**Supplementary Note: Substitutions in a nanobody modelled against an ATP-cone domain**

The target is an ATP-cone domain-containing protein from Culicoidibacter larvae, possibly one domain of a longer protein. The binder is a nanobody of 115 residues. Every statement about binding here is inferred from predicted structures; nothing has been measured. Numbering is sequential along each chain and does not follow an antibody scheme.

Target sequence: MSLTVYYHEVIKRDGLRERFDVIKIVNAIQKAAWATGTELDYEVVQQKITAPIERAVTERAMQVEEIQDMVEVALMQEYPKVAKAYILYRDTRNRERAKREAAREQNR

Starting design: QVQLQESGGGLVQAGGSLRLSCAASGSNIRLSIVTWYRQAPGKQREWVATMIGPKYTRYASSVEGRFTLSRDNAKNTVYLQMNSLKPEDTAVYYCNLEKLNNEYWGQGTQVTVSS

In its predicted pose, the starting design lays all three of its binding loops (CDRs) across a mostly helical face of the target. In CDR1, Arg30 forms a salt bridge with target Glu39, Leu31 packs on target Glu39 and Tyr42, and Ile33 packs on target Asn27 and Trp34. CDR2 supplies the broadest contact. Its Ile52 and Tyr56 lie among target residues such as Val26 and Tyr42, Lys55 pairs with target Glu43, and Arg58 pairs with target Asp21. In CDR3, Glu98 forms a salt bridge with target Lys31, while Lys99 and Leu100 rest on target Trp34. Each candidate below is built on the working design, meaning the best design up to that point, and is compared with it.

1. The first candidate combines three substitutions, Leu31 to Asp, Tyr56 to Arg and Lys99 to Glu, and is predicted to bind much more weakly than the starting design, which remains the working design. In that design, Leu31 packs on target Glu39 and Tyr42, and Lys99 packs on target Trp34. Tyr56 reaches target Val26, Tyr42, Val45, Gln46 and Thr50, with a hydrogen bond to Thr50. The model gives the candidate no reliable placement, so its new contacts cannot be read. One likely factor is that Arg56 brings a charge to a site lined partly by valines, though the three changes cannot be separated.

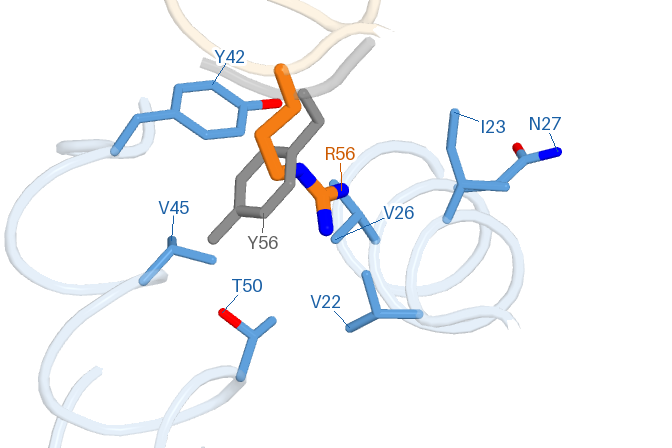
Close-up of Tyr56 to Arg, with the old side chain in gray, the new one in orange and target residues, including Val26, Tyr42, Val45 and Thr50, in blue. Only one of the repeated predictions is pictured each time, with dashes for its possible hydrogen bonds; only those that persist from model to model count as bonds in the text.

2. Leu31 to Tyr, Lys55 to Ser and Asn101 to Pro come together in the next candidate, which is predicted to bind more weakly; the working design is kept. Before the change, Lys55 forms a salt bridge with target Glu43 and a hydrogen bond to target Gln46, and also packs on Tyr42. Asn101 only grazes target Trp34. The candidate's own pose is too uncertain to interpret. Ser55 is short and uncharged, so it cannot pair with Glu43, which may contribute to the loss. What Tyr31 does by itself remains open.

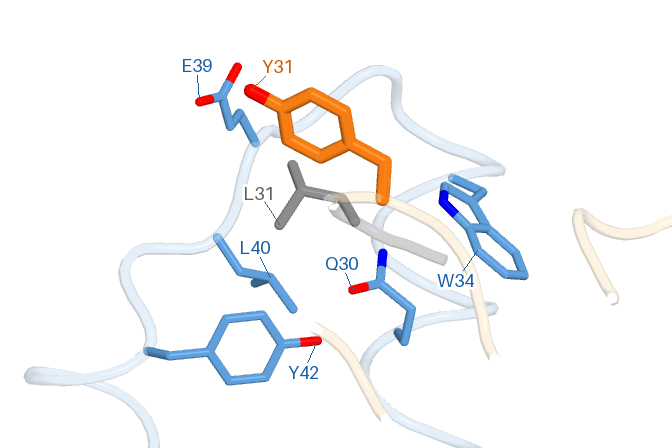
Close-up of Leu31 to Tyr, with target residues Gln30, Trp34, Glu39, Leu40 and Tyr42.

3. With Tyr56 to Lys, Arg58 to Lys and Leu100 to Asp, the candidate is predicted to bind much more weakly, and the working design does not change. The residues replaced are Tyr56, in its broad CDR2 contact, Arg58, which pairs with target Asp21 and packs on Ile23, and Leu100, which packs on target Trp34. No dependable pose emerges for the new version. Lys56 and Asp100 both put charge where an aromatic or greasy side chain had been, a plausible but unisolated cause.

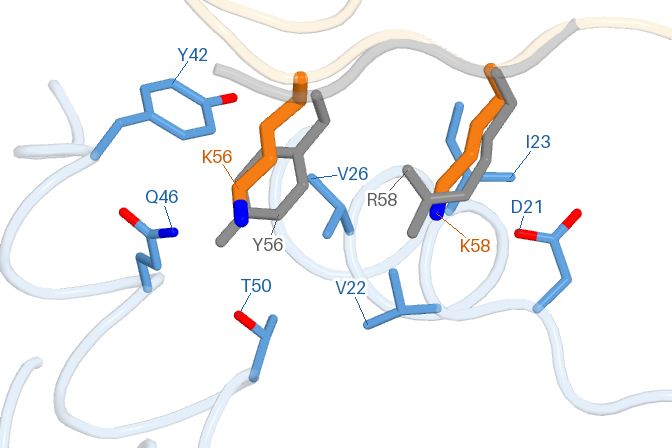
Close-up of Tyr56 to Lys and Arg58 to Lys, with target residues including Asp21, Ile23, Val26, Tyr42 and Thr50.

4. Ser32 to Pro, Ile33 to Leu and Arg58 to Lys make up a candidate that is predicted to bind more weakly, so the working design stands. Ser32 has only a marginal contact with target Trp34, whereas Ile33 packs on target Asn27 and Trp34, and Arg58 holds target Asp21. Leu33 is still greasy and Lys58 still positive, so neither is a drastic change in character. The modelled pose is not trustworthy, and the contacts do not explain the result.

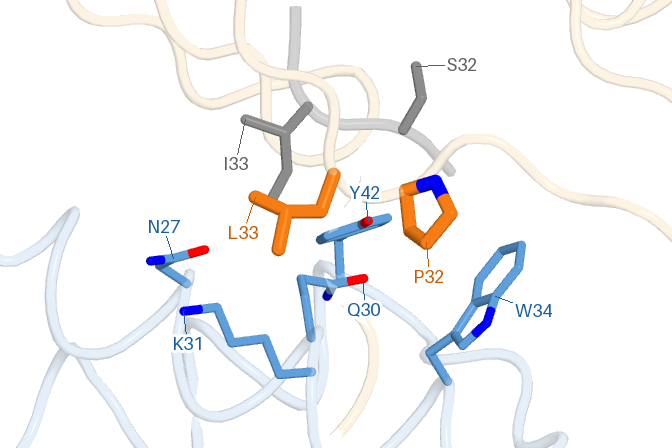
Close-up of Ile33 to Leu and Ser32 to Pro, with target residues Asn27, Gln30, Lys31, Trp34 and Tyr42.

5. A single substitution in CDR3, Leu100 to Tyr, gives a candidate that is predicted to bind more tightly, and it becomes the working design. Leu100 packs on target Trp34, and Tyr100 packs on the same residue. Elsewhere, binder Tyr56 no longer packs on target Thr50. Since the partner is unchanged, the gain may reflect the larger, aromatic side chain of Tyr meeting the aromatic Trp34.

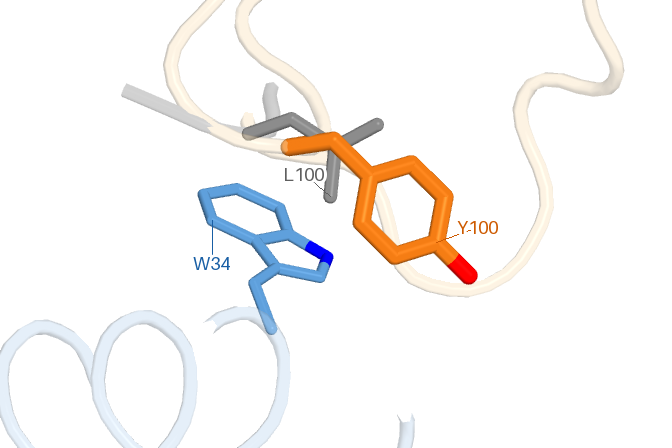
Close-up of Leu100 to Tyr, with target residue Trp34.

6. Lys55 to Arg, Arg58 to Leu and Tyr100 to Arg are made together, and the candidate is predicted to bind more weakly; Tyr100 therefore stays in the working design. The binder now sits differently on the target. Arg55 pairs with target Glu39, where Lys55 had paired with Glu43 and bonded to Gln46. Leu58 packs on target Met1 and Leu3, having left Asp21 and Ile23. Arg100 gives up Trp34 and only skims target Lys31; two positive side chains make poor neighbors, which may be part of the problem.

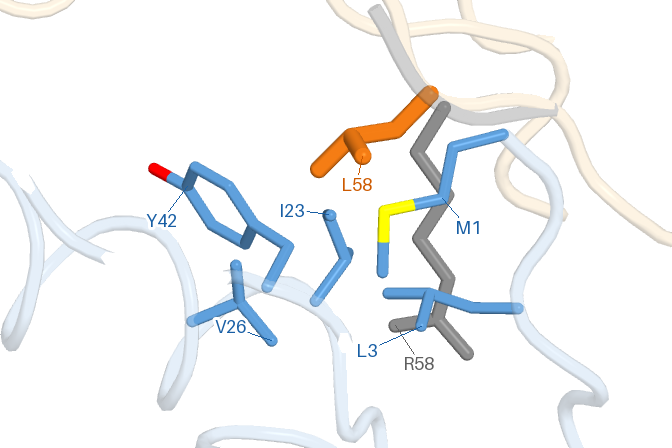
Close-up of Arg58 to Leu, the old binder laid onto the new pose, with target residues Met1, Leu3, Ile23, Val26 and Tyr42.

7. The next candidate carries Leu31 to Tyr, Ser32 to Ala and Thr57 to Ser; it is predicted to bind more tightly, and all three substitutions enter the working design. Tyr31 packs on target Glu39 and Tyr42, as Leu31 did, and its backbone also hydrogen-bonds to target Trp34. Ala32 and Ser57 keep the slight contacts of their predecessors, with Trp34 and Ile23 respectively. Binder Tyr56 now packs on target Val45 and Thr50, while Arg30 loses its salt bridge with Glu39. The larger aromatic ring at position 31 may help beside Tyr42, but the trio was not split.

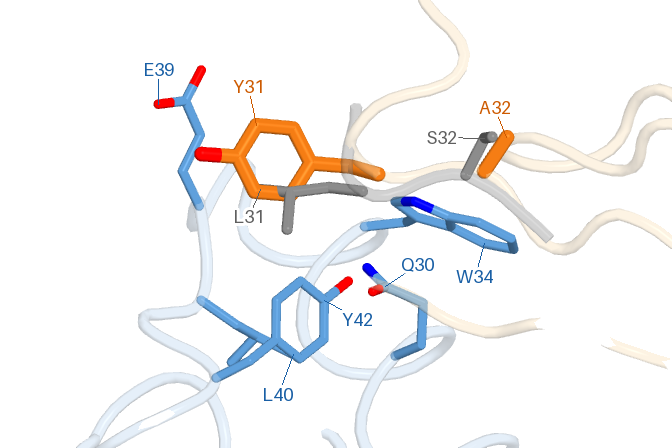
Close-up of Leu31 to Tyr and Ser32 to Ala, with target residues Gln30, Trp34, Glu39, Leu40 and Tyr42.

8. Tyr31 to Phe, Tyr56 to Asn and Tyr100 to Arg yield a candidate that is predicted to bind much more weakly, and none of them is kept. The pose shifts. Phe31 merely brushes target Trp34, and Asn56 keeps only a faint contact with target Tyr42. By contrast, Tyr56 had packed on six target residues and hydrogen-bonded to Thr50 and the backbone of Gln46. Arg100 makes a backbone hydrogen bond to target Lys31 but no longer packs on Trp34. Binder Ile52, Pro54 and Lys55 also lose packing. Asn is smaller than Tyr and not aromatic, which probably accounts for some of this.

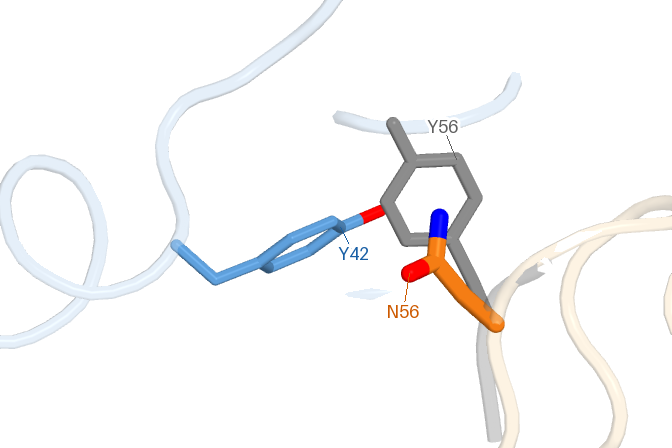
Close-up of Tyr56 to Asn, the old binder laid onto the new pose, with target residue Tyr42.

9. For the combination of Tyr31 to Ser, Lys99 to Tyr and Tyr100 to Pro, the candidate is predicted to bind about as tightly as the working design, which is retained. Ser31 keeps the backbone hydrogen bond to target Trp34 but not the packing on Glu39 and Tyr42. Tyr99 touches Trp34 only lightly, where Lys99 had packed on it, and Pro100 still packs there. The surviving contacts with Trp34 may offset the lost ones, though any one substitution could be masking another.

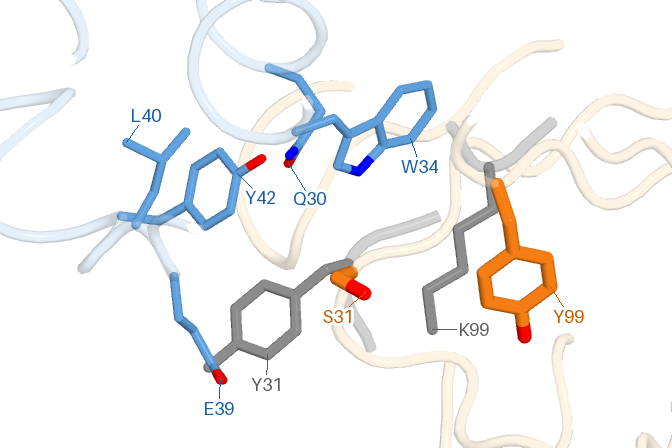
Close-up of Tyr31 to Ser and Lys99 to Tyr, with target residues Gln30, Trp34, Glu39, Leu40 and Tyr42.

10. Lys55 to Gly, made alone, produces a candidate that is predicted to bind more weakly, so Lys55 remains. Lys55 packs on target Tyr42, Glu43 and Gln46, with a salt bridge to Glu43 and a hydrogen bond to Gln46. Gly55 has no lasting contact with the target. Other contacts go too, including the backbone hydrogen bond from Tyr31 to target Trp34. The simplest reading is that glycine, with no side chain, cannot replace the charge or reach of lysine.

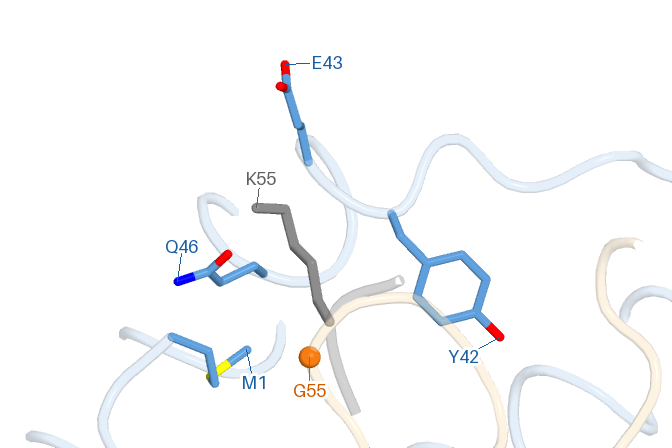
Close-up of Lys55 to Gly, with target residues Met1, Tyr42, Glu43 and Gln46.

11. Another lone substitution, Glu98 to Arg in CDR3, leaves the candidate predicted to bind much more weakly, and the working design keeps Glu98. That residue forms a salt bridge with target Lys31 and packs on Trp34; Arg98 holds on to neither. The binder shifts, and Arg30 finds a new salt bridge with target Asp41, while Tyr31 and Ile33 lose contacts with Tyr42 and Trp34. Reversing the charge probably turns attraction to Lys31 into repulsion.

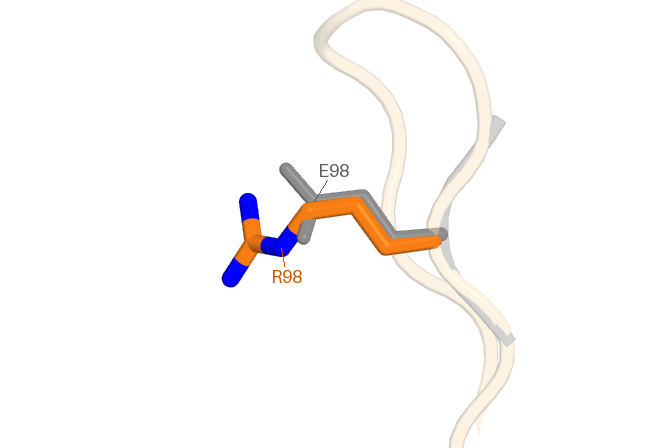
Close-up of Glu98 to Arg, the old binder laid onto the new pose, with no target residue close enough to be drawn.

12. Arg30 to Ile, Lys55 to Ala and Tyr100 to Phe are combined in a candidate that is predicted to bind much more weakly, leaving the working design as it was. Arg30 had only a glancing contact with target Tyr42, and Ile30 has none that lasts. Ala55 grazes Gln46 and loses the other contacts of Lys55. Phe100 still packs on target Trp34. The missing positive charge opposite Glu43 is a likely contributor, although the separate effects of Ile30 and Phe100 are unknown.

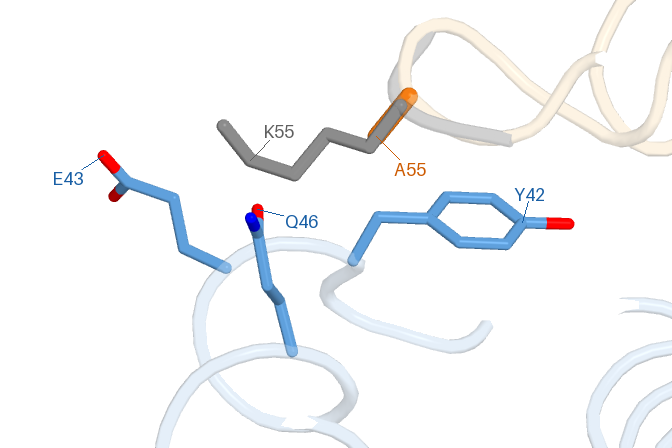
Close-up of Lys55 to Ala, with target residues Tyr42, Glu43 and Gln46.

13. Tyr56 to Asn is now made on its own, and the candidate is predicted to bind much more weakly; Tyr56 stays. In the working design this side chain packs on target Ile23, Val26, Tyr42, Val45, Gln46 and Thr50, and hydrogen-bonds to Thr50 and to the backbone of Gln46. With Asn56 the model no longer commits to a pose. Because nothing else changes, the loss belongs to this position, and Asn is probably too small and too polar to fill the role of the aromatic ring.

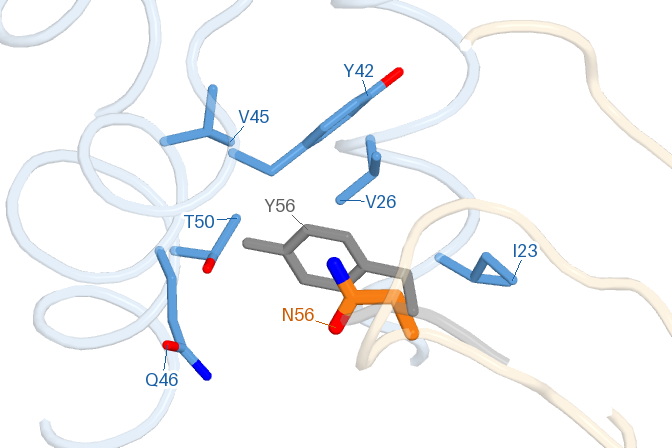
Close-up of Tyr56 to Asn, with target residues Ile23, Val26, Tyr42, Val45, Gln46 and Thr50.

14. Arg58 to Ser, again a single substitution, gives a candidate that is predicted to bind more tightly, and Ser58 joins the working design. Arg58 forms a salt bridge with target Asp21 and packs on Asp21 and Ile23. Ser58 replaces the salt bridge with a hydrogen bond to Asp21 and still packs on Ile23. Two contacts with target Trp34 disappear, the backbone hydrogen bond from Tyr31 and the packing of Glu98. Small, polar Ser evidently can still serve Asp21, but the contacts do not show why it should do better than Arg.

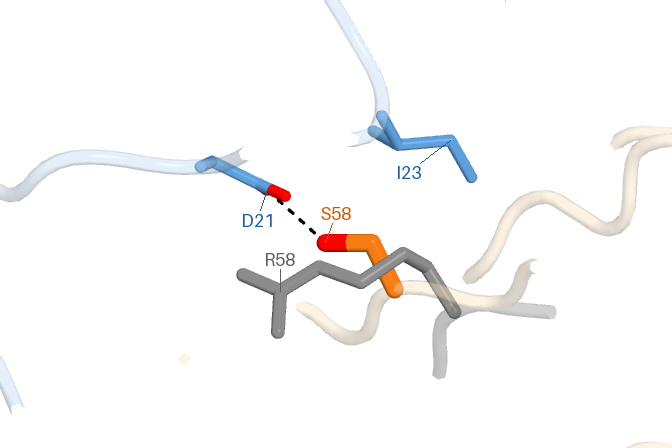
Close-up of Arg58 to Ser, with target residues Asp21 and Ile23.

15. The candidate with Asn28 to Ser, Val34 to Met and Asn101 to Asp is predicted to bind more tightly, and all three substitutions are carried forward. None of these positions has a steady contact with the target, before or after. The differences lie elsewhere: Tyr31 regains its backbone hydrogen bond to target Trp34 and Glu98 packs on Trp34 again, while binder Tyr56 stops packing on target Tyr42. Any benefit is therefore presumably indirect, and the contacts do not reveal which substitution matters.

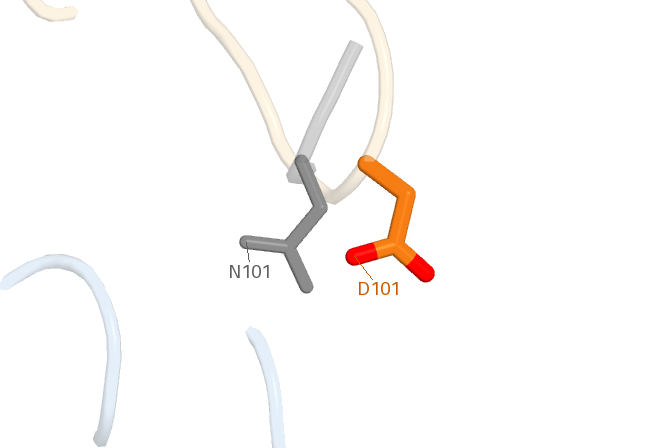
Close-up of Asn101 to Asp, with no target residue close enough to be drawn.

16. Ile33 to Leu, Met51 to Pro and Ile52 to Leu are introduced together, and the candidate is predicted to bind much more weakly, so the working design is unchanged. Ile33 packs on target Gln30 and Trp34, and Ile52 on target Ile23, Val26, Asn27, Gln30 and Tyr42; Met51 has only a weak contact with Ile23. No credible pose is found for the candidate. Leu matches Ile in size and greasiness, so those traits do not explain the drop, and the share due to Pro51 is unknown.

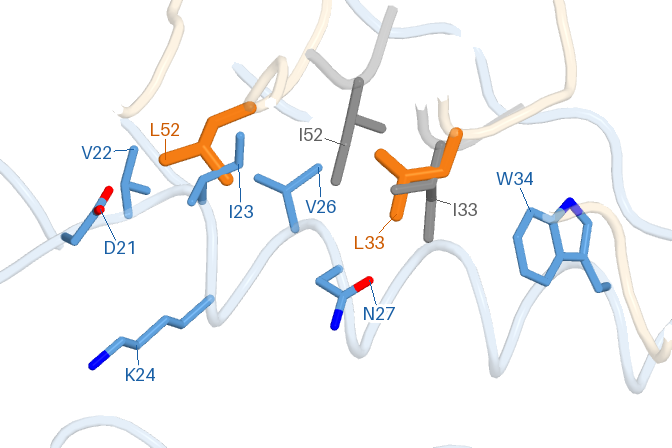
Close-up of Ile52 to Leu and Ile33 to Leu, with target residues including Asp21, Ile23, Val26, Asn27 and Trp34.

17. Met51 to Phe, Gly53 to Thr and Lys99 to Arg give a candidate that is predicted to bind much more weakly, and the working design holds. Some contacts are gained: Thr53 packs on target Tyr42, Glu43 and Gln46 and hydrogen-bonds to Gln46, and Arg99 forms a salt bridge with target Glu39. However, the pose shifts, Lys99's packing on Trp34 is gone, and Tyr31 loses both its backbone hydrogen bond to Trp34 and its packing on Tyr42. The added bulk of Phe51 and Thr53 may be hard to accommodate in the original pose.

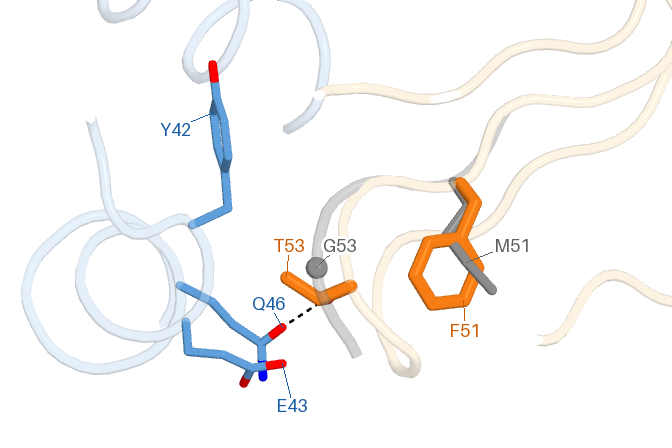
Close-up of Gly53 to Thr and Met51 to Phe, the old binder laid onto the new pose, with target residues Tyr42, Glu43 and Gln46.

18. Ile52 to Gln, Glu98 to Asp and Tyr100 to Ile form a candidate that is predicted to bind much more weakly, and none is adopted. The binder takes up a different pose. Gln52 hydrogen-bonds to target Asn27 and Tyr42 and packs on Gln30, but no longer packs on Ile23 or Val26. Asp98 forms salt bridges with target Lys31 and Arg93. Ile100 leaves Trp34 for Lys31, Ala32, Ala35 and Tyr89. Exchanging a greasy side chain for a polar one at position 52 may weaken the center of the interface, but the three effects are not separable.

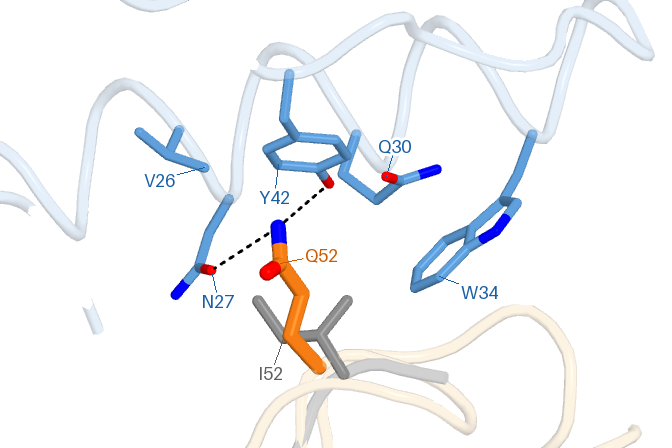
Close-up of Ile52 to Gln, the old binder laid onto the new pose, with target residues Val26, Asn27, Gln30, Trp34 and Tyr42.

The best design overall is the one reached in paragraph 15. It differs from the start by Asn28 to Ser, Leu31 to Tyr, Ser32 to Ala, Val34 to Met, Thr57 to Ser, Arg58 to Ser, Leu100 to Tyr and Asn101 to Asp, and is predicted to bind much more tightly than the starting design, with a confident modelled interface.

Final design: QVQLQESGGGLVQAGGSLRLSCAASGSSIRYAIMTWYRQAPGKQREWVATMIGPKYSSYASSVEGRFTLSRDNAKNTVYLQMNSLKPEDTAVYYCNLEKYDNEYWGQGTQVTVSS

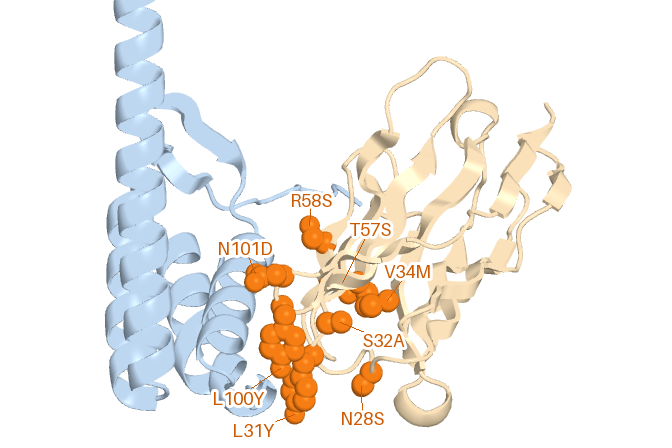
The whole final complex, with the target in pale blue, the binder in pale orange and the side chains that differ from the start shown as orange spheres.

What the predictions favor on this target is a greasy and aromatic core flanked by well-placed charges. The clearest requirement is Tyr at binder position 56, reaching target Ile23, Val26, Val45, Gln46 and Thr50: Asn alone is predicted to be much worse, and Arg and Lys appear only in weaker combinations. Position 55 favors Lys, opposite target Glu43 and Gln46. Gly alone weakens the predicted binding, and Ser, Arg and Ala do no better within combinations. Position 98 favors a negative charge facing target Lys31, and Arg there is strongly disfavored; Asp keeps the charge, but was seen only in a failing set.

Target Trp34 favors broad contact from CDR3. At position 100, Tyr is predicted to improve on Leu, while Arg, Asp, Phe and Ile occur only in weaker sets and Pro in one that ties. Position 31 seems to suit Tyr, beside target Glu39 and Tyr42, though that rests on combinations with mixed results. At position 58, small polar Ser is predicted to beat Arg near target Asp21, so a full salt bridge is not essential there. Ile at 33 and 52 is best left alone for now, since every set that altered either was weaker, without proof of which change was at fault. Finally, positions 28, 34 and 101 show that residues without steady target contact can still matter to the prediction, and new contacts are no guarantee of improvement if the pose moves to make them.